The target is a four-helix bundle protein from an Acidobacteriota bacterium.

Target sequence: MAILTDLVVWQLADELRNEVFRLVGAERVHGDFRFRDQIRSAVSGVAANIAEGYGRRSHAEFARFLDFAMGSLRETENWLLDGAARGYWTSKQTSSAKLLCKRLTVALNNLRKYLRSTQTP

Starting antibody Fv, numbered sequentially along each chain: VH: EVQLVESGGGLVQPGGSLRLSCAASGFTSSDYIDHWVRQAPGKGLEWVAYIFTDIDDTSYADSVKGRFTISADTSKNTAYLQMNSLRAEDTAVYYCAREDLGYYYNYLGALQYWGQGTLVTVSS VL: DIQMTQSPSSLSASVGDRVTITCRASQSIYNFLAWYQQKPGKAPKLLIYSASSLQSGVPSRFSGSRSGTDFTLTISSLQPEDFATYYCQQGFYTTTTTFGQGTKVEIK

Co-folded model of the target and the binder:
Amino acid sequence: MAILTDLVVWQLADELRNEVFRLVGAERVHGDFRFRDQIRSAVSGVAANIAEGYGRRSHAEFARFLDFAMGSLRETENWLLDGAARGYWTSKQTSSAKLLCKRLTVALNNLRKYLRSTQTP
Amino acid sequence: EVQLVESGGGLVQPGGSLRLSCAASGFTSSDYIDHWVRQAPGKGLEWVAYIFTDIDDTSYADSVKGRFTISADTSKNTAYLQMNSLRAEDTAVYYCAREDLGYYYNYLGALQYWGQGTLVTVSS
Amino acid sequence: DIQMTQSPSSLSASVGDRVTITCRASQSIYNFLAWYQQKPGKAPKLLIYSASSLQSGVPSRFSGSRSGTDFTLTISSLQPEDFATYYCQQGFYTTTTTFGQGTKVEIK
């Protein structure tokens, strides 16, 4: 029986959230409250949208919330680039988060495709 | 149809260098992460390094960090492992393996494709 | 780092037996665990990914399960071709990965 926390997309989103929270704990990010608030909100939105979609009974509704999760993921990626451009992190320091974003993109796309192909029941 | 082929193994003295190649063929549509995994004679599997060229991400096991460099030429579908300052404990069969990130969300770091390995022997 | 404790290190069983191999992670790795089979002189072969998903072309007698940080590979009815060494692998931390020590399965 699958529960929310057994979903691959949720597990990847949770791991990404932890990694982003670690990154914004860095000394150089200290004092940039708007940047920290923005990236933390974006990355938390990924898991939140997955959870909301999972609570819907329709495959079509679940797939729609995965689109929203993808949007929050793209926003997170943009903030990671912006933080690097601000000098908060080196490219190497963000590697784990970037790889998690890639894995999650693939997982979200695959689940959306599955849900849309199986909407008939 | 999909295939990974390692080359470049051989006998080398301690302190020497070798460059391994992993040529990929038959892969058509997915993002990949290329890995090197080694196995010393009679021993278990040891992960060595990966490269994900899409984001220029590399990582190394502590046992090889600073001595080995992984790289790739995506136009040739080939990954490389440059091994410098070789030691006797680096003696192993070196496998390349490919992690498929495409199509299914469910692989989660698993290495779907493996080459047959190339032997590196570091001996005086 | 995440330690993977695989047990047993070896076992002997008869054709038709149910065989169980376990791996324990030193911390939560969710479902980021894979199982491999390796025969002498051959490259490892992926059997199970995502803790319980069967790789294409792998016989259905192989299965994987998870309970917390404990992972199990089960061969429901051992066949002669299942003589091999089996490894678990965690892929939770994308910057590193770890294999278990291996379990050698010998056919009586």
């Amino acid at each position: 029986m699958a529960i929310l926390t057994d979903l691959v997309v949720w597990q990847l989103a949770d791991e990404l959230r932890n990694e982003v929270f670690r990154l914004v704990g860095a000394e150089r990010v200290h004092g940039d409250f708007r940047f920290r608030d923005q990236i933390r909100s974006a990355v938390s939105g990924v898991a939140a949208n997955i959870a909301e979609g999972y609570g819907r009974r329709s495959h079509a509704e679940f797939a729609r919330f995965l689109d929203f999760a993808m949007g929050s993921l793209r926003e997170t990626e943009n903030w990671l680039l912006d933080g690097a451009a601000r000098g908060y992190w080196t490219s190497k320091q963000t590697s784990s988060a970037k790889l998690l974003c890639k894995r999650l993109t693939v997982a979200l796309n695959n689940l959306r495709k599955y849900l849309r192909s199986t909407q008939t029941p | 149809e999909v295939q990974l082929v390692e080359s470049g193994g051989g006998l080398v003295q301690p302190g020497g260098s070798l460059r391994l190649s992993c040529a990929a063929s038959g892969f058509t549509s997915s993002d990949y992460i290329d890995h090197w995994v080694r196995q010393a004679p009679g021993k278990g599997l040891e992960w060595v390094a990966y490269i994900f060229t899409d984001i220029d991400d590399t990582s190394y096991a502590d046992s090889v960090k600073g001595r080995f460099t992984i790289s790739a030429d995506t136009s040739k579908n080939t990954a490389y492992l440059q091994m410098n300052s070789l030691r006797a404990e680096d003696t192993a069969v070196y496998y390349c393996a490919r992690e498929d990130l495409g199509y299914y969300y469910n692989y989660l770091g698993a290495l779907q494709y493996w080459g047959q390995g190339t032997l590196v022997t570091v001996s005086s | 780092d995440i330690q993977m404790t695989q047990s047993p290190s070896s076992l002997s069983a008869s054709v038709g037996d149910r065989v169980t191999i376990t791996c324990r992670a030193s911390q939560s790795i969710y479902n980021f665990l894979a199982w491999y089979q390796q025969k002498p002189g051959k490259a490892p072969k992926l059997l199970i990914y995502s803790a319980s998903s069967l790789q294409s072309g792998v016989p259905s007698r192989f299965s994987g399960s998870r309970s917390g940080t404990d992972f199990t590979l089960t061969i429901s009815s051992l066949q002669p071709e299942d003589f091999a060494t089996y490894y678990c692998q965690q892929g939770f931390y994308t910057t590193t990965t770890t294999f278990g020590q291996g379990t050698k399965v010998e056919i009586k």

All structures and binding outcomes here are a model's predictions, and none has been measured experimentally.

Q: Heavy-chain Tyr105 in CDR-H3 rests against the target's Ala107 and Asn110, while light-chain Asn31 in CDR-L1 grazes its Asp6 and Gln11. What happens with phenylalanine in place of Tyr105 and leucine in place of Asn31?

A: Predicted affinity decreases sharply, and the starting design remains the reference. The variant cannot be placed reliably on the target. Both edits remove polar groups, which may matter beside these mostly polar neighbours.

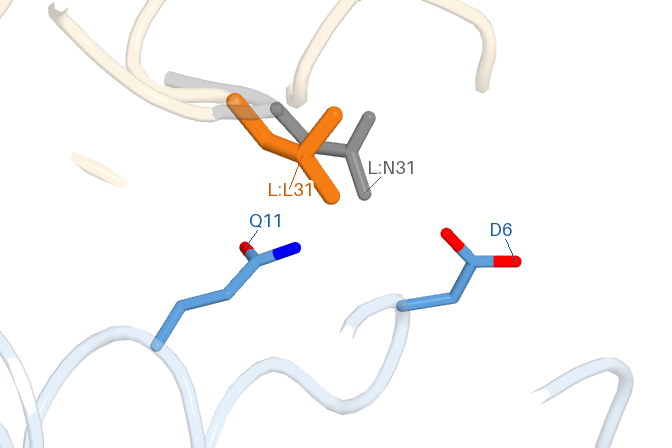
Leucine in place of light-chain Asn31 near target Asp6 and Gln11, with the old side chain gray, the new one orange and target residues blue. Here and below, any dashes link polar atoms that lie close in one sampled model; the text counts only contacts that most of the models share.

Q: Heavy-chain Glu99 in CDR-H3 forms a salt bridge with target Arg103. How does lysine in place of Glu99 fare, together with isoleucine in place of heavy-chain Tyr105, the neighbour of target Ala107 and Asn110?

A: This variant ranks far worse and is dropped. Its pose is uncertain, but a positive lysine facing arginine would plausibly turn attraction into repulsion. The isoleucine's share is unknown.

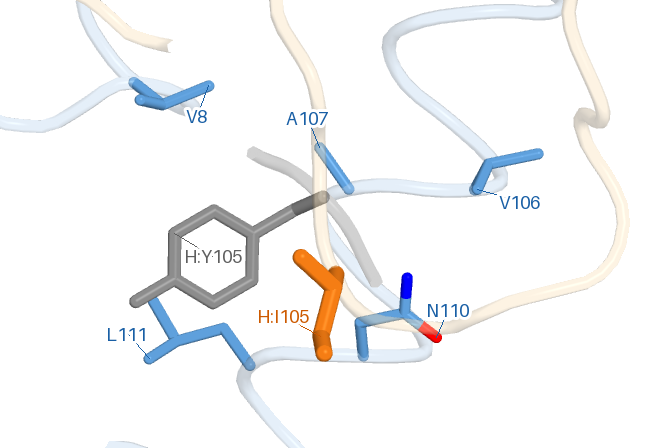
Isoleucine in place of heavy-chain Tyr105, overlaid on the earlier pose near target Val106, Ala107 and Asn110.

Q: Heavy-chain Phe52 in CDR-H2 lies against target Leu99 and Lys102, and heavy-chain Gly109 skims Arg103. What about tyrosine in place of Phe52 and aspartate in place of Gly109?

A: The modelled interface deteriorates severely, so the reference stands. No dependable pose emerges. The hydroxyl may suit the hydrophobic contact poorly, or aspartate may crowd a loop that relies on glycine's small size.

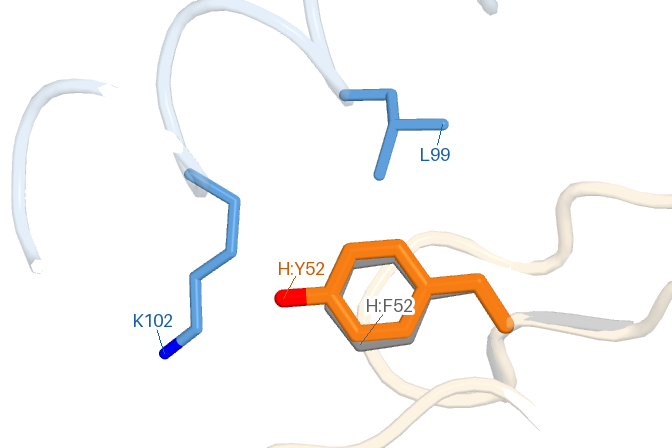
Tyrosine in place of heavy-chain Phe52, overlaid on the earlier pose beside target Leu99 and Lys102.

Q: Heavy-chain Leu101 leans on target Arg103. Light-chain Tyr30 sits against target Gln11 and hydrogen-bonds to Asp14. What follows from isoleucine in place of Leu101 and lysine in place of Tyr30?

A: The variant is predicted to bind much more weakly and is set aside, with no trustworthy pose. Lysine could in principle pair with Asp14, but it lacks the ring's broad surface. Isoleucine's different branching may also contribute.

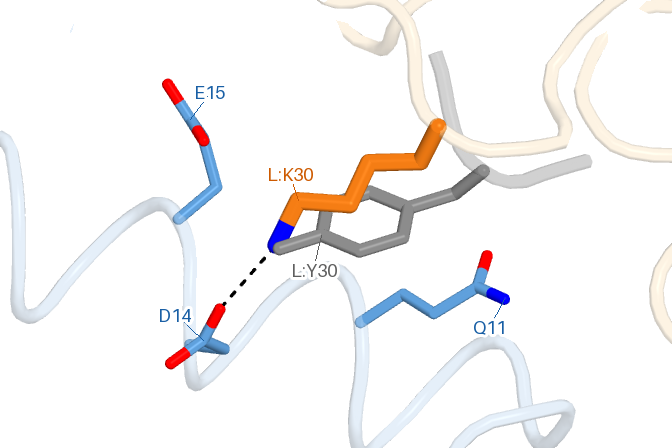
Lysine in place of light-chain Tyr30, with target Gln11, Asp14 and Glu15.

Q: The backbone of heavy-chain Tyr103 hydrogen-bonds to target Asn110. What is the effect of asparagine in place of Tyr103, with alanine in place of light-chain Tyr30, the partner of target Gln11 and Asp14?

A: These edits are expected to reduce affinity greatly, and neither is kept. The binding position is unresolved. Alanine offers neither a ring nor a hydroxyl, while asparagine might reshape CDR-H3 even though the original bond uses the backbone.

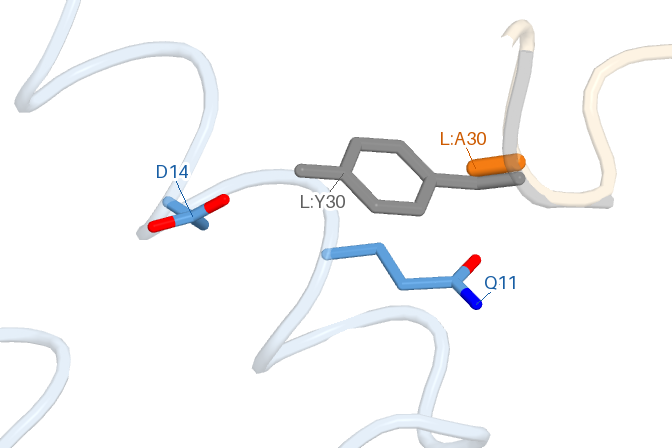
Alanine in place of light-chain Tyr30, overlaid on the earlier pose with target Gln11 and Asp14.

Q: At those same contacts, what about histidine in place of heavy-chain Tyr103 and tryptophan in place of light-chain Tyr30?

A: Again the variant ranks far worse, lacks a reliable pose and is discarded. Aromatic rings alone seem insufficient. Tyrosine's shape and hydroxyl may suit the target's Gln11 and Asp14 particularly well, although light-chain Tyr30 has only been changed alongside another edit.

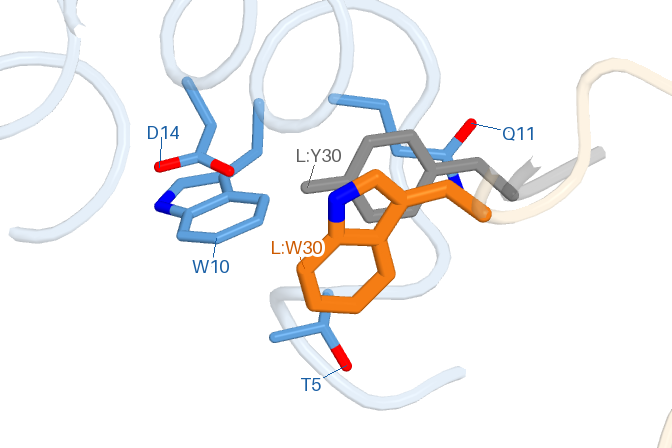
Tryptophan in place of light-chain Tyr30, among target Trp10, Gln11 and Asp14.

Q: Heavy-chain Asp57 in CDR-H2 touches and hydrogen-bonds to target Ser95. How does glutamate in place of Asp57 do, with leucine in place of light-chain Asn31 near target Asp6 and Gln11?

A: Predicted affinity decreases, leaving the reference unchanged. The model is unsure of the pose. Glutamate's extra length may misplace the charge, and leucine, shared with an earlier setback, may be too hydrophobic for its surroundings.

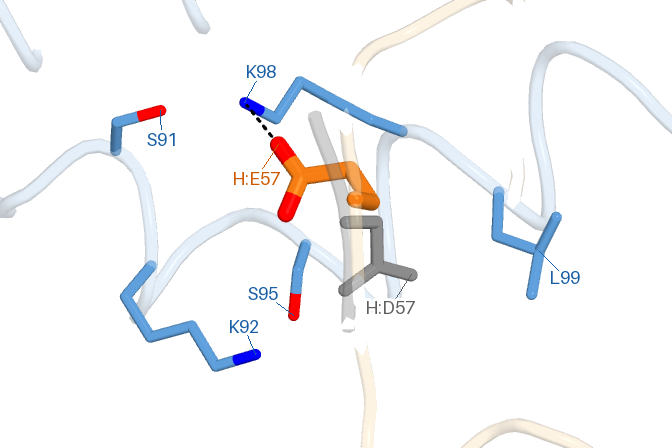
Glutamate in place of heavy-chain Asp57, near target Ser95, Lys98 and Leu99.

Q: Heavy-chain Asp31 in CDR-H1 forms a salt bridge with target Lys102. Heavy-chain Phe52 contacts Lys102 and Leu99, and heavy-chain Gly102 brushes target Val106 and Asn110. What comes of serine in place of both Asp31 and Gly102, plus tyrosine in place of Phe52?

A: The modelled interface deteriorates, and the edits are not retained. With no firm pose, the cause is uncertain. Neutral serine cannot preserve the salt bridge, and the tyrosine has now appeared in two poorer variants.

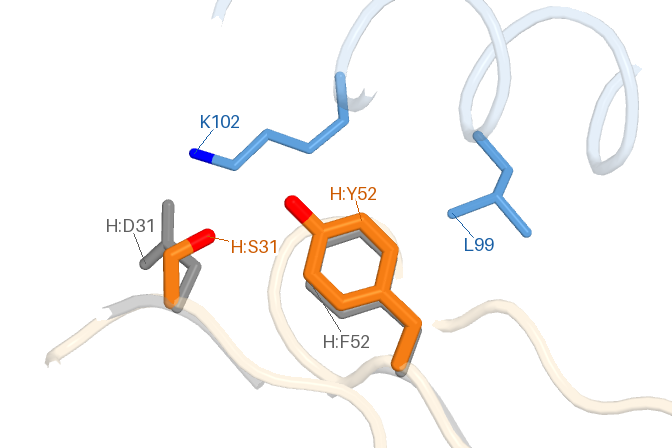
Tyrosine in place of heavy-chain Phe52 and serine in place of heavy-chain Asp31, overlaid on the earlier pose with target Leu99 and Lys102.

Q: Heavy-chain Asp57 bonds to target Ser95, and heavy-chain Thr58 only just reaches target Lys92. What happens with histidine in place of Asp57 and serine in place of Thr58?

A: The variant is predicted to bind more tightly and becomes the reference. Histidine rests on Ser95 without the hydrogen bond, serine makes no lasting contact, and heavy-chain Leu101 loses its packing against target Arg103. These contacts do not explain the gain, though a ring may cover this helix surface better than an acid.

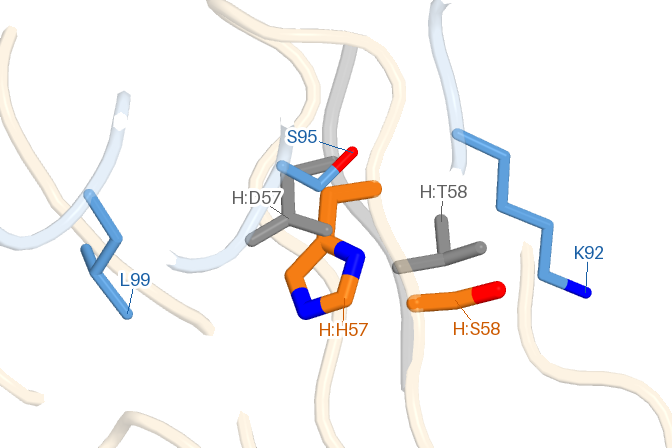
Histidine in place of heavy-chain Asp57 and serine in place of heavy-chain Thr58, with target Lys92, Ser95 and Leu99.

Q: Heavy-chain Tyr105 now only grazes target Asn110, while light-chain Phe92 in CDR-L3 lies against target Glu15. What about valine in place of Tyr105 and serine in place of Phe92?

A: Predicted affinity is about the same, so the reference stays. Neither new side chain holds a steady target contact. Both rings may be dispensable here, or the edits may offset each other.

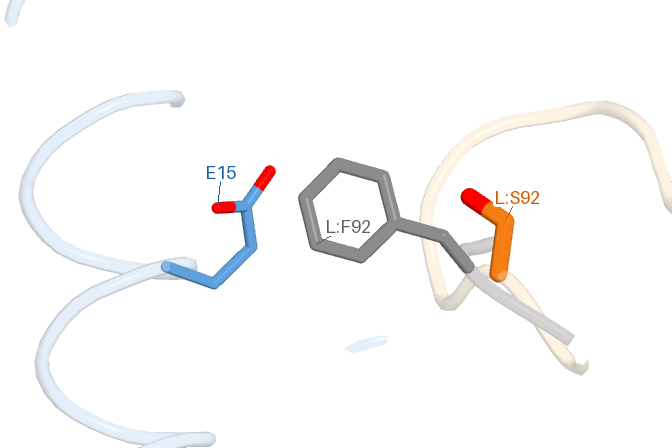
Serine in place of light-chain Phe92, beside target Glu15.

Q: Heavy-chain Ile55 in CDR-H2 nestles against target Lys98 and Leu99, and light-chain Asn31 now rests on target Gln11. How do tryptophan in place of Ile55 and tyrosine in place of Asn31 fare?

A: The variant is predicted to bind far more weakly and is not kept. No convincing pose is found. Both replacements are bulkier, so crowding at either site is plausible.

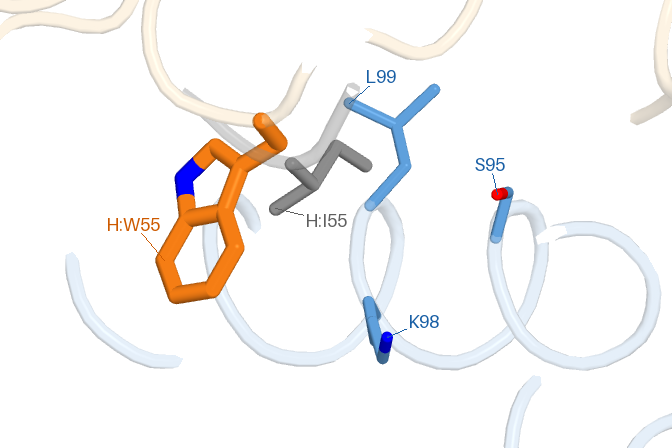
Tryptophan in place of heavy-chain Ile55, overlaid on the earlier pose near target Ser95, Lys98 and Leu99.

Q: Light-chain Asn31 contacts target Gln11, and light-chain Tyr93 in CDR-L3 contacts target Leu99. What results from serine in place of Asn31 and threonine in place of Tyr93?

A: The modelled interface improves, and both edits join the reference. Serine hydrogen-bonds to Gln11 through its side chain and backbone, while threonine has no persistent contact. A small polar residue may fit beside Gln11 better than leucine or tyrosine, though the credit cannot be divided between the edits.

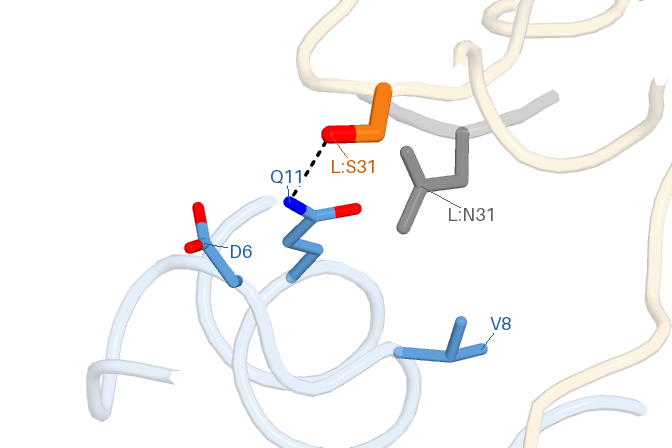
Serine in place of light-chain Asn31, with target Asp6, Val8 and Gln11.

Q: Light-chain Phe92 still lies against target Glu15. What does serine in place of Phe92 do alone?

A: This edit is expected to enhance affinity and is carried forward. Serine now hydrogen-bonds to Glu15, which probably suits the carboxylate better than a nonpolar ring. That bond was absent in the earlier paired variant, so the benefit seems to depend on the surrounding residues.

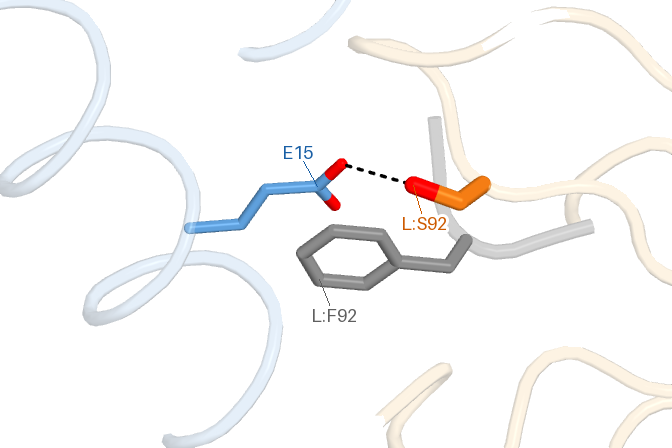
Serine in place of light-chain Phe92, shown with target Glu15.

Q: Heavy-chain Tyr104 and Tyr105 each brush target Asn110, and light-chain Ser92 bonds to target Glu15. What about glycine in place of Tyr104, valine in place of Tyr105 and arginine in place of Ser92?

A: Predicted affinity increases, making this the reference. Arginine lies against Glu15 and forms a salt bridge with it. Glycine and valine still only skim Asn110, but heavy-chain Asn106 now contacts target Val8 and Ala107 and hydrogen-bonds to Asn110. Removing the rings may let CDR-H3 settle closer, and the charge pair may help too, but neither effect is isolated.

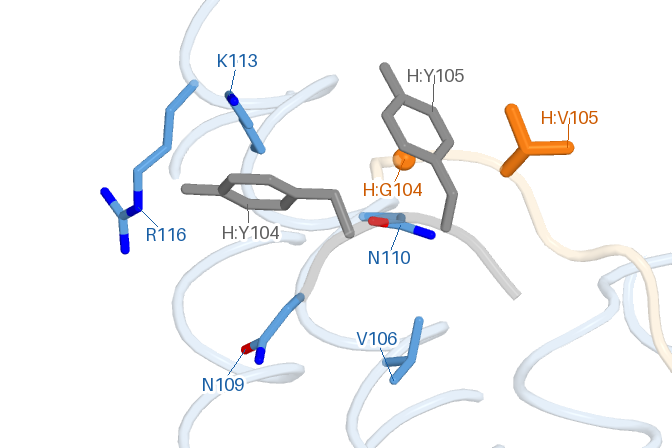
Glycine in place of heavy-chain Tyr104 and valine in place of heavy-chain Tyr105, near target Val106, Asn110 and Lys113.

That variant is the best overall, ranking far better than the start with a confidently modelled interface. It carries heavy-chain His57, Ser58, Gly104 and Val105, and light-chain Ser31, Arg92 and Thr93.

Final sequence: VH: EVQLVESGGGLVQPGGSLRLSCAASGFTSSDYIDHWVRQAPGKGLEWVAYIFTDIDHSSYADSVKGRFTISADTSKNTAYLQMNSLRAEDTAVYYCAREDLGYGVNYLGALQYWGQGTLVTVSS VL: DIQMTQSPSSLSASVGDRVTITCRASQSIYSFLAWYQQKPGKAPKLLIYSASSLQSGVPSRFSGSRSGTDFTLTISSLQPEDFATYYCQQGRTTTTTTFGQGTKVEIK

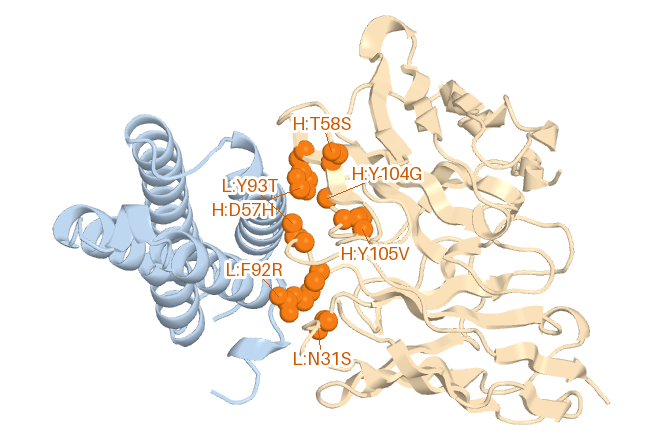
The final complex, with the target pale blue, the binder pale orange and side chains that differ from the start as orange spheres.

Q: What does this target want from a binder?

A: The predictions favor hydrophobic cover bordered by matched polar partners. Heavy-chain Ile33, Tyr50, Phe52, Ile55 and His57 surround target Leu99, with the histidine now also bonding to Ser95. Heavy-chain Leu108 and light-chain Phe32 cover target Leu12. Acidic heavy-chain Asp31 and Glu99 pair with target Lys102 and Arg103, and heavy-chain Asn106 bonds to Asn110.

On the light chain, they favor tyrosine at 30 for target Asp14, a small polar residue at 31 for Gln11, and a hydrogen-bond donor or positive charge at 92 for Glu15. In the final model, light-chain Thr93 and Thr94 also bond to Glu15, and Gly91 and Thr93 to Arg103.

They disfavor removing the heavy-chain salt bridges, replacing heavy-chain Phe52 or light-chain Tyr30, and adding bulk at heavy-chain 55 or light-chain 31. Those cautions are tentative, since each comes from combined edits.